# Editing an antibody against a bacterial dehydratase

The binder covers a largely helical surface of a putative bacterial pterin-4-alpha-carbinolamine dehydratase, along with loops near its N-terminus. The effects described here come from a structural model, so structures and outcomes alike are unverified predictions.

Target sequence: MPETLNPQQFNDLDNWDVDEKGQKISRSFKFKDFKEAWAFMSKCADYAEKMDHHPEWSNVYNKVEVTLTTHDAGGLTQKDLHLAQAMNSFSG

Starting antibody Fv: VH: EVQLVESGGGLVQPGGSLRLSCAASGFSVKRYAIHWVRQAPGKGLEWVASILDDVGVDYYADSVKGRFTISADTSKNTAYLQMNSLRAEDTAVYYCARPLTLTLFRGGFAYWGQGTLVTVSS VL: DIQMTQSPSSLSASVGDRVTITCRASQSIGNHLAWYQQKPGKAPKLLIYSASTLQSGVPSRFSGSRSGTDFTLTISSLQPEDFATYYCQQSTILGITFGEGTKVEIK

Backbone model:
Amino acid sequence: MPETLNPQQFNDLDNWDVDEKGQKISRSFKFKDFKEAWAFMSKCADYAEKMDHHPEWSNVYNKVEVTLTTHDAGGLTQKDLHLAQAMNSFSG
Amino acid sequence: EVQLVESGGGLVQPGGSLRLSCAASGFSVKRYAIHWVRQAPGKGLEWVASILDDVGVDYYADSVKGRFTISADTSKNTAYLQMNSLRAEDTAVYYCARPLTLTLFRGGFAYWGQGTLVTVSS
Amino acid sequence: DIQMTQSPSSLSASVGDRVTITCRASQSIGNHLAWYQQKPGKAPKLLIYSASTLQSGVPSRFSGSRSGTDFTLTISSLQPEDFATYYCQQSTILGITFGEGTKVEIK
């Protein structure tokens, strides 16, 4: 089980909000249309499965809301940081 | 003190195999990414492969995909590059490197080993 | 696949000159750009990361900047110890790519 990370270790992560307790990160993504939002989600899903680490997320039309946390660790881990960076790259 | 020491280079025939080691100290190879970067004689730097063991991902340059395998042994705090089906163009000094931060995509490679020479020649 | 076009391939300059080296990315890479110095027979040394952040222990005469997909390394007053080859490097989920290098010779 990966070690938890403190909020400062997320300082270089663009466009994600760390919650008050340092246990979750979240970001809202907005795309041109549903097709682009779905393409983004599809890339993220493939990568999440590769990592065996999955987001809490929802989609309404062109908007995707994402929350990341590591439940087994009770907070944030390097898996959350890495998946967030991958999502940033896919939103591109 | 962060240190990386490569070993395992040598002379090998085309089609042969060789395993490089990157022994790490001052940090855990489980926690930080390890990168292999090579430099052919008189040429520039070329990224080869990366591993982030704690996340369970690895990446390869297209030029080595299917032939090279990167791995880590956390009990020995060592990363490895298994090189199979070697070609003359794989001749290079091979460096292992660690990034400044915990991630693959941000920060530069702050720590490098001394390099180990691999020569692929008949 | 992201390509990094680095220029010039070589240059000669005098001590005290301002030197500028550029890299252009084939597509957006944000600030995910690093600069390295390499002397013959040595491993590369990190100078700048995140496009413009100076690595600890690197002299302040080195600086980096970004304009879109164009990235610049500047040496404000070239010193004799700055004779080296310089590389840019991008990192994204698509992989890691170095520029071709710029050899800086001191006249």

Residues are numbered sequentially along each chain, not by an antibody scheme. The starting design serves as the first lead.

## Step 1

Does heavy-chain L102P push predicted affinity up or down?

Sharply down, so the current lead stays. This CDR-H3 leucine rests against target L5 and makes a backbone hydrogen bond to target Q78. Proline has less reach and no backbone NH, and it constrains the loop. Any of these could matter, but the variant cannot be placed reliably on the target.

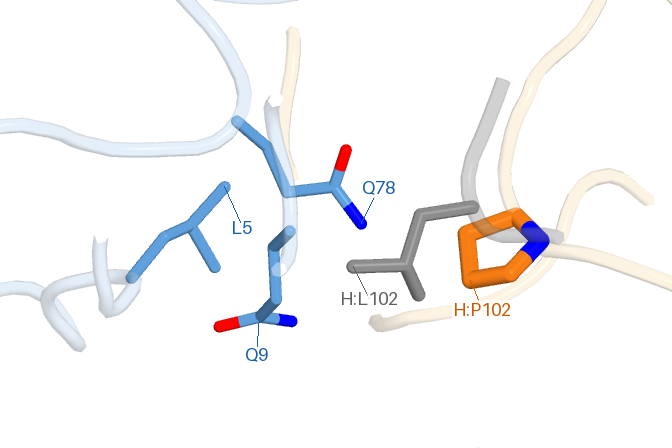
Heavy-chain L102P, with the old side chain gray, the new one orange, and target L5, Q9 and Q78 blue. These views use one predicted model apiece and draw its polar contacts as dashes; a bond that most other predictions lack is treated as absent in the text.

## Step 2

How does the variant with heavy-chain Y59N and T103Y fare against the current lead?

It is predicted to fare better, and both edits carry forward. In CDR-H3, Y103 keeps threonine's contacts with target L81 and Q85, adds packing against D12 and L13, and hydrogen-bonds to the backbone of Q9, D12 and L13. That reach plausibly outweighs the hydrogen bonds to target Y47 and H82 lost at CDR-H2 position 59, though neither edit is tested alone.

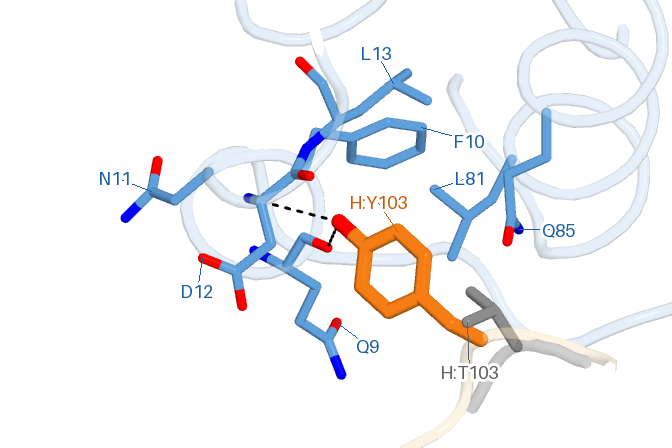
Heavy-chain T103Y beside target Q9, D12, L13, L81 and Q85.

## Step 3

Is heavy-chain R106G expected to enhance or reduce affinity?

Neither is expected, and the current lead stays. CDR-H3 loses arginine's hydrogen bond to the target D12 backbone, while heavy-chain F105 gains a backbone hydrogen bond to target Q85, perhaps compensating.

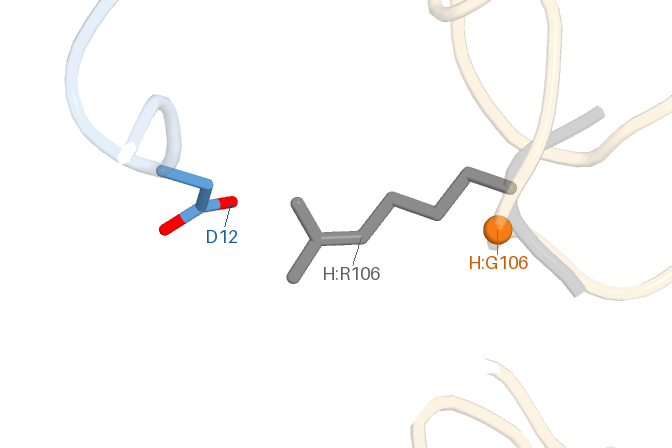
Heavy-chain R106G near target D12.

## Step 4

Would dropping the variant with heavy-chain R31L, L104I and F105L mean missing a better binder?

Yes, it is predicted to bind better and becomes the current lead. In CDR-H1, L31 keeps the backbone hydrogen bond to target Q78 and adds packing against E3. In CDR-H3, I104 still meets target H82, while L105 grazes target Q85 and S89, where phenylalanine had no lasting contact. Heavy-chain N59 also gains a hydrogen bond to target K50. No single edit can take the credit.

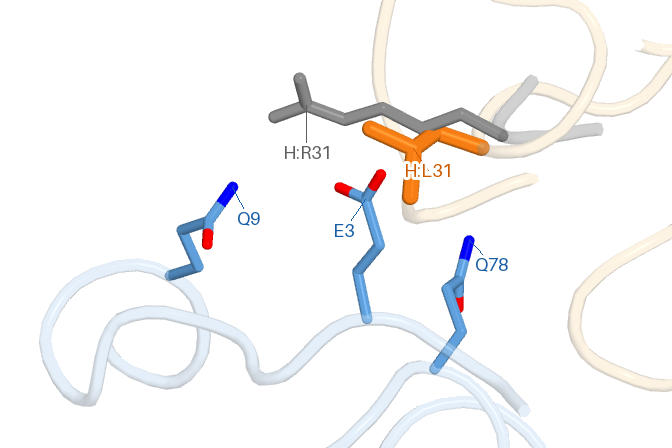
Heavy-chain R31L beside target E3, Q9 and Q78.

## Step 5

Do heavy-chain G56R and L102Y move modelled affinity up or down?

Far down, and neither is kept. Beforehand, CDR-H2 G56 brushes target K50, and L102 nestles against target L5 and L81. Arginine might repel the lysine, or tyrosine might crowd the leucine's site, but there is no dependable bound structure to check.

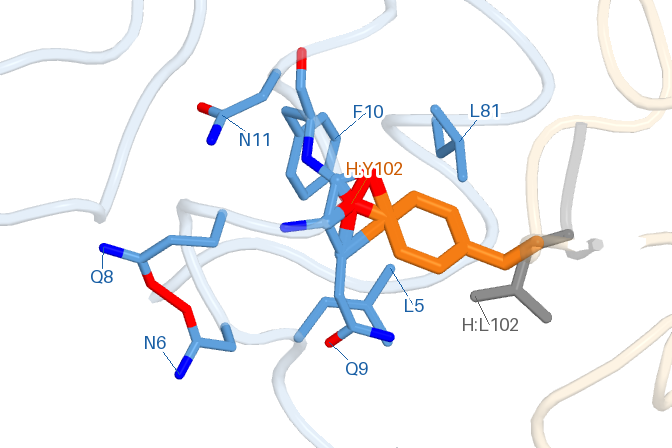
Heavy-chain L102Y near target L5, Q9 and L81.

## Step 6

How do heavy-chain D54F and L102F, with light-chain I93F and L94I, compare with the current lead?

They fare far worse in the prediction and are discarded. In CDR-H2, F54 loses aspartate's contact with target P2 and its hydrogen bond to the E3 backbone. Heavy-chain F102 trades target L5 for Q78. In CDR-L3, F93 exchanges target F90 for Q85 and S89, and I94 lets go of target Y47. Added aromatic bulk apparently does not make up for these losses.

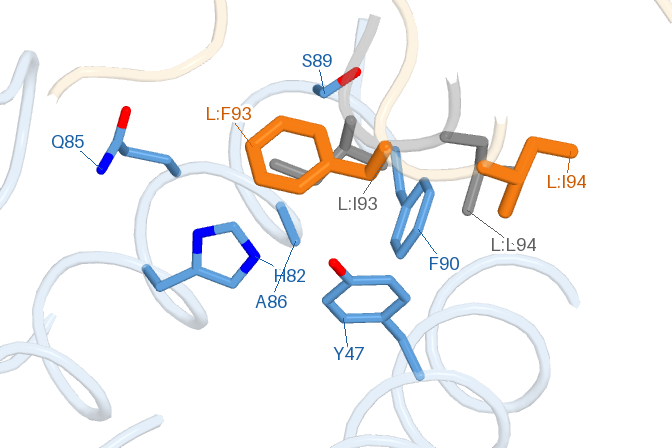
Light-chain I93F and L94I beside target Y47, H82 and F90.

## Step 7

Should light-chain L94Y be affinity-enhancing or affinity-reducing?

It is expected to be enhancing and joins the current lead. Leucine touches only target Y47, whereas tyrosine reaches both Y47 and F90. Its broad ring probably suits this aromatic patch.

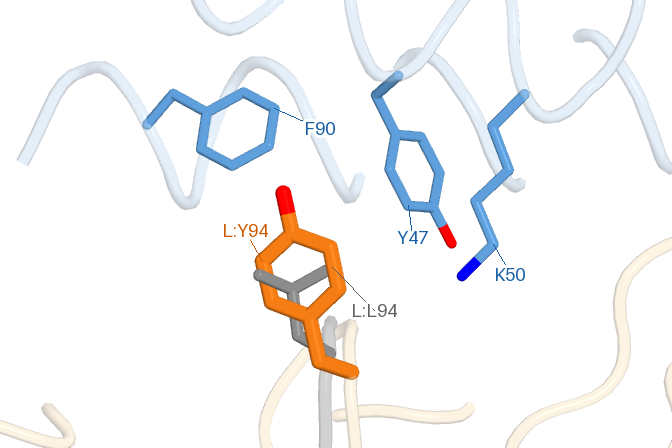
Light-chain L94Y with target Y47, K50 and F90.

## Step 8

Would we miss a better binder by skipping the combination of heavy-chain K30S, V57L, Y103L and I104P?

No, predicted binding declines steeply, and the current lead stands. In CDR-H1, S30 loses target M1 and E3. In CDR-H3, L103 preserves tyrosine's packing but not its hydrogen bonds, and P104 loses a backbone hydrogen bond to target Q85. These polar losses may outweigh the new contact between CDR-H2 L57 and target K50.

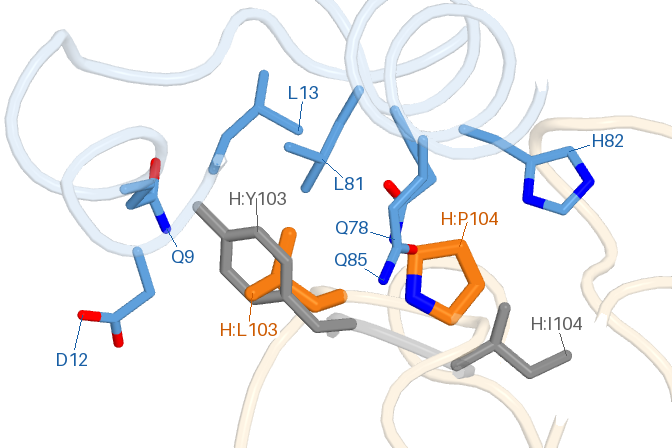
Heavy-chain Y103L and I104P near target D12, L13, H82 and Q85.

## Step 9

Which way do heavy-chain V57I and Y103N push predicted affinity?

Neither way, it seems, so they are not adopted. Heavy-chain N103 still hydrogen-bonds to the target backbone, at D12, but gives up Q9, L13 and L81. New heavy-chain contacts may compensate: I57 reaches target K50, T101 hydrogen-bonds to target D12, and L102 meets target Q9.

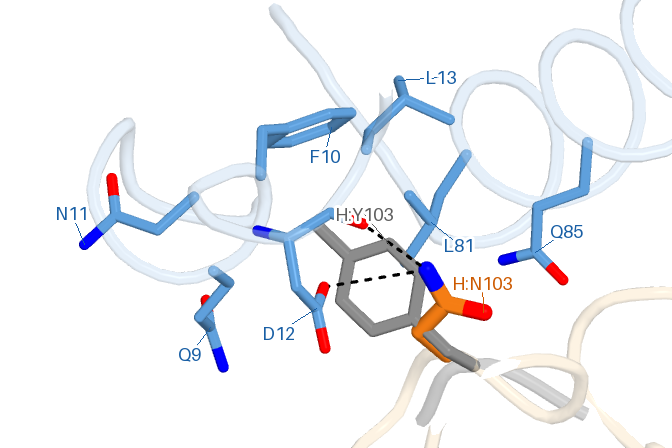
Heavy-chain Y103N beside target Q9, D12, L13 and Q85.

## Step 10

How does the variant with heavy-chain L100K and F109L fare?

Better, by prediction, making it the current lead. Neither CDR-H3 position holds a steady target contact before or after, so direct contacts do not explain the gain. The loop may settle differently, since heavy-chain L52 and L102 both regain contact with target Q78, and L102 also reaches target Q9.

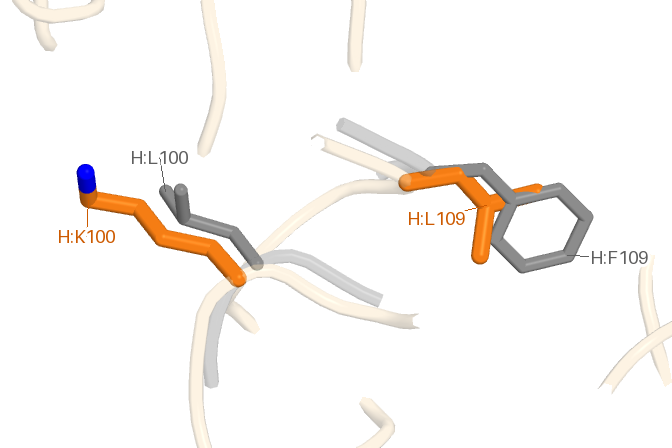
Heavy-chain L100K and F109L, with no target residue close enough to draw.

## Step 11

Are heavy-chain V55W and Y103F expected to enhance or reduce affinity?

They are expected to reduce it greatly and are left behind. In CDR-H2, V55 fits against target M51, Q78 and H82, while the bulkier tryptophan meets only K79. Heavy-chain F103 keeps most of tyrosine's packing but, lacking the hydroxyl, loses its hydrogen bonds to the target backbone. Either change could be responsible.

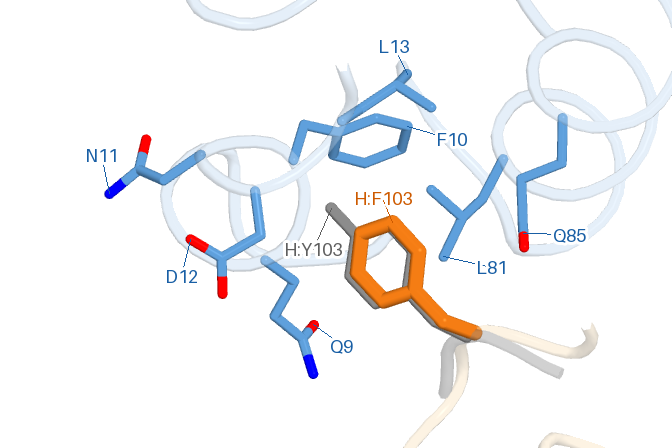
Heavy-chain Y103F with target Q9, D12, L13 and L81.

## Step 12

If the variant with heavy-chain L31R and L102M leaves the panel, do we lose a better binder?

No, modelled binding declines, so the current lead stays. Heavy-chain R31 forms a salt bridge with target E3. However, heavy-chain M102 only leans on target Q78, losing the backbone hydrogen bond there and the packing against L5 and Q9. Flexible methionine may fill this site less well than branched leucine, though the edits are not separated.

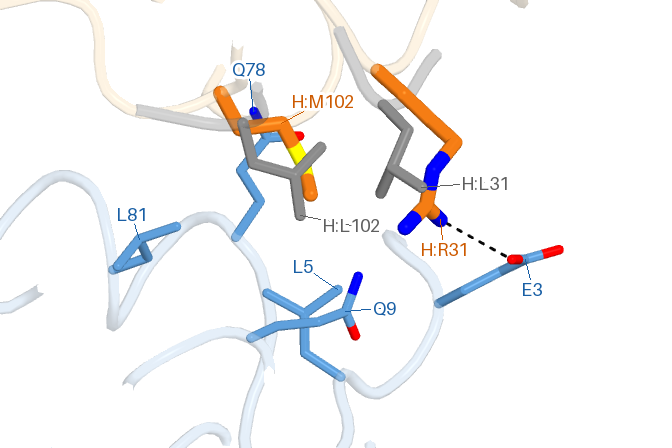
Heavy-chain L102M and L31R near target E3, L5, Q9 and Q78.

## Step 13

Does light-chain I96L send computed affinity up or down?

Apparently neither, and the current lead is unchanged. Neither isomer at this CDR-L3 position steadily engages the target, which fits the neutral result.

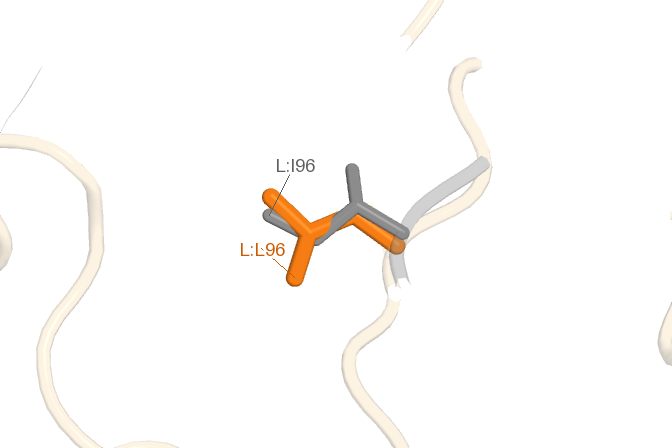
Light-chain I96L, with no target residue near enough to show.

## Step 14

How do heavy-chain K30T, D54W and Y103H, plus light-chain Y94I, fare against the current lead?

They are predicted to fare far worse, and none is kept. Heavy-chain T30 loses target M1 and E3, and heavy-chain W54 loses the hydrogen bond to the target E3 backbone. The shorter heavy-chain H103 forfeits tyrosine's hydrogen bonds and target L81. Light-chain I94 leaves target F90 and only skims Y47. The damage may be spread across these sites.

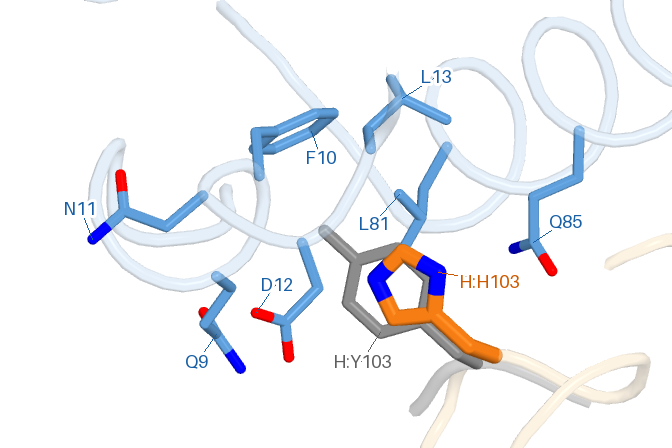
Heavy-chain Y103H beside target D12, L13, L81 and Q85.

## Step 15

Is heavy-chain Y103R likely to enhance or reduce affinity?

A large reduction is expected, so tyrosine stays. Arginine retains a hydrogen bond to the target D12 backbone, but loses those to Q9 and L13 and the packing against Q9 and D12. Asparagine also makes fewer contacts yet is tolerated in step 9, so arginine's length or charge may add to the cost.

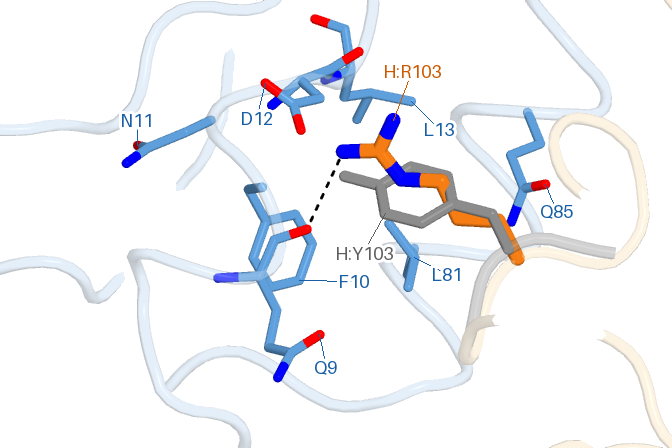
Heavy-chain Y103R near target Q9, D12, L13 and L81.

## Step 16

Would dropping the variant with heavy-chain K30S, D58T, R106G and G107I mean missing a better binder?

Yes, it is predicted to bind better and becomes the current lead. Heavy-chain S30 gives up target M1 and E3, and heavy-chain G106 loses a salt bridge with target D14. CDR-H2 position 58 still only brushes target K50, and CDR-H3 position 107 still has no steady contact. Heavy-chain L31 gains packing against target Q78, but the contacts do not readily explain the improvement.

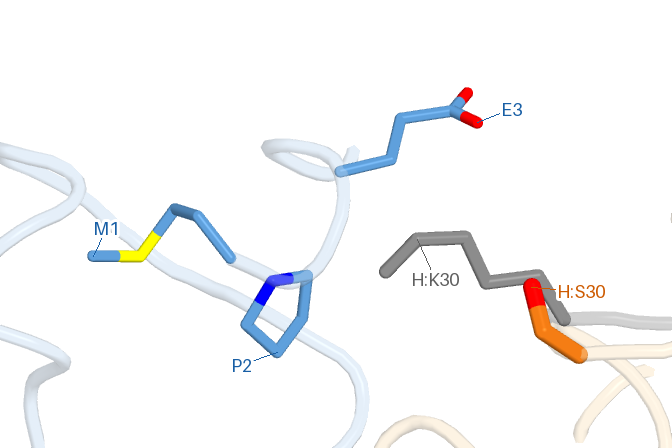
Heavy-chain K30S beside target M1, P2 and E3.

## What this target wants

The design from step 16 is the best overall and is predicted to bind far better than the start.

Final sequence: VH: EVQLVESGGGLVQPGGSLRLSCAASGFSVSLYAIHWVRQAPGKGLEWVASILDDVGVTNYADSVKGRFTISADTSKNTAYLQMNSLRAEDTAVYYCARPKTLYILGIGLAYWGQGTLVTVSS VL: DIQMTQSPSSLSASVGDRVTITCRASQSIGNHLAWYQQKPGKAPKLLIYSASTLQSGVPSRFSGSRSGTDFTLTISSLQPEDFATYYCQQSTIYGITFGEGTKVEIK

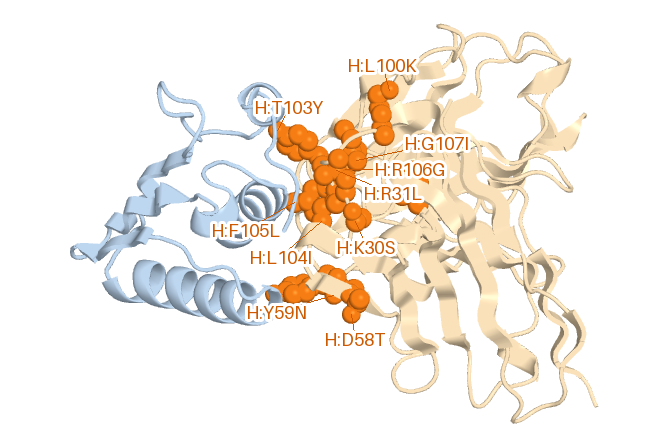
The final complex, with the target pale blue, the binder pale orange, and side chains that differ from the start as orange spheres.

In the heavy chain, the predictions favor leucine at 102, against target L5, Q9 and L81, and tyrosine at 103, whose ring packs while its hydroxyl can bond to the target backbone around D12. Aliphatic side chains at heavy-chain 31, 52, 55 and 104 cover target Q78 and H82, flanked by polar heavy-chain D54 at target P2 and heavy-chain N59 at target K50. In the light chain, they favor keeping isoleucine at 93 and placing tyrosine at 94, both against target Y47 and F90.

The predictions most clearly disfavor proline at heavy-chain 102 and arginine at 103. Evidence from combined edits also argues against aromatic residues at heavy-chain 54, 55 and 102, methionine at 102, leucine, phenylalanine or histidine at 103, and isoleucine at light-chain 94. Salt bridges to target E3 and D14 appear dispensable.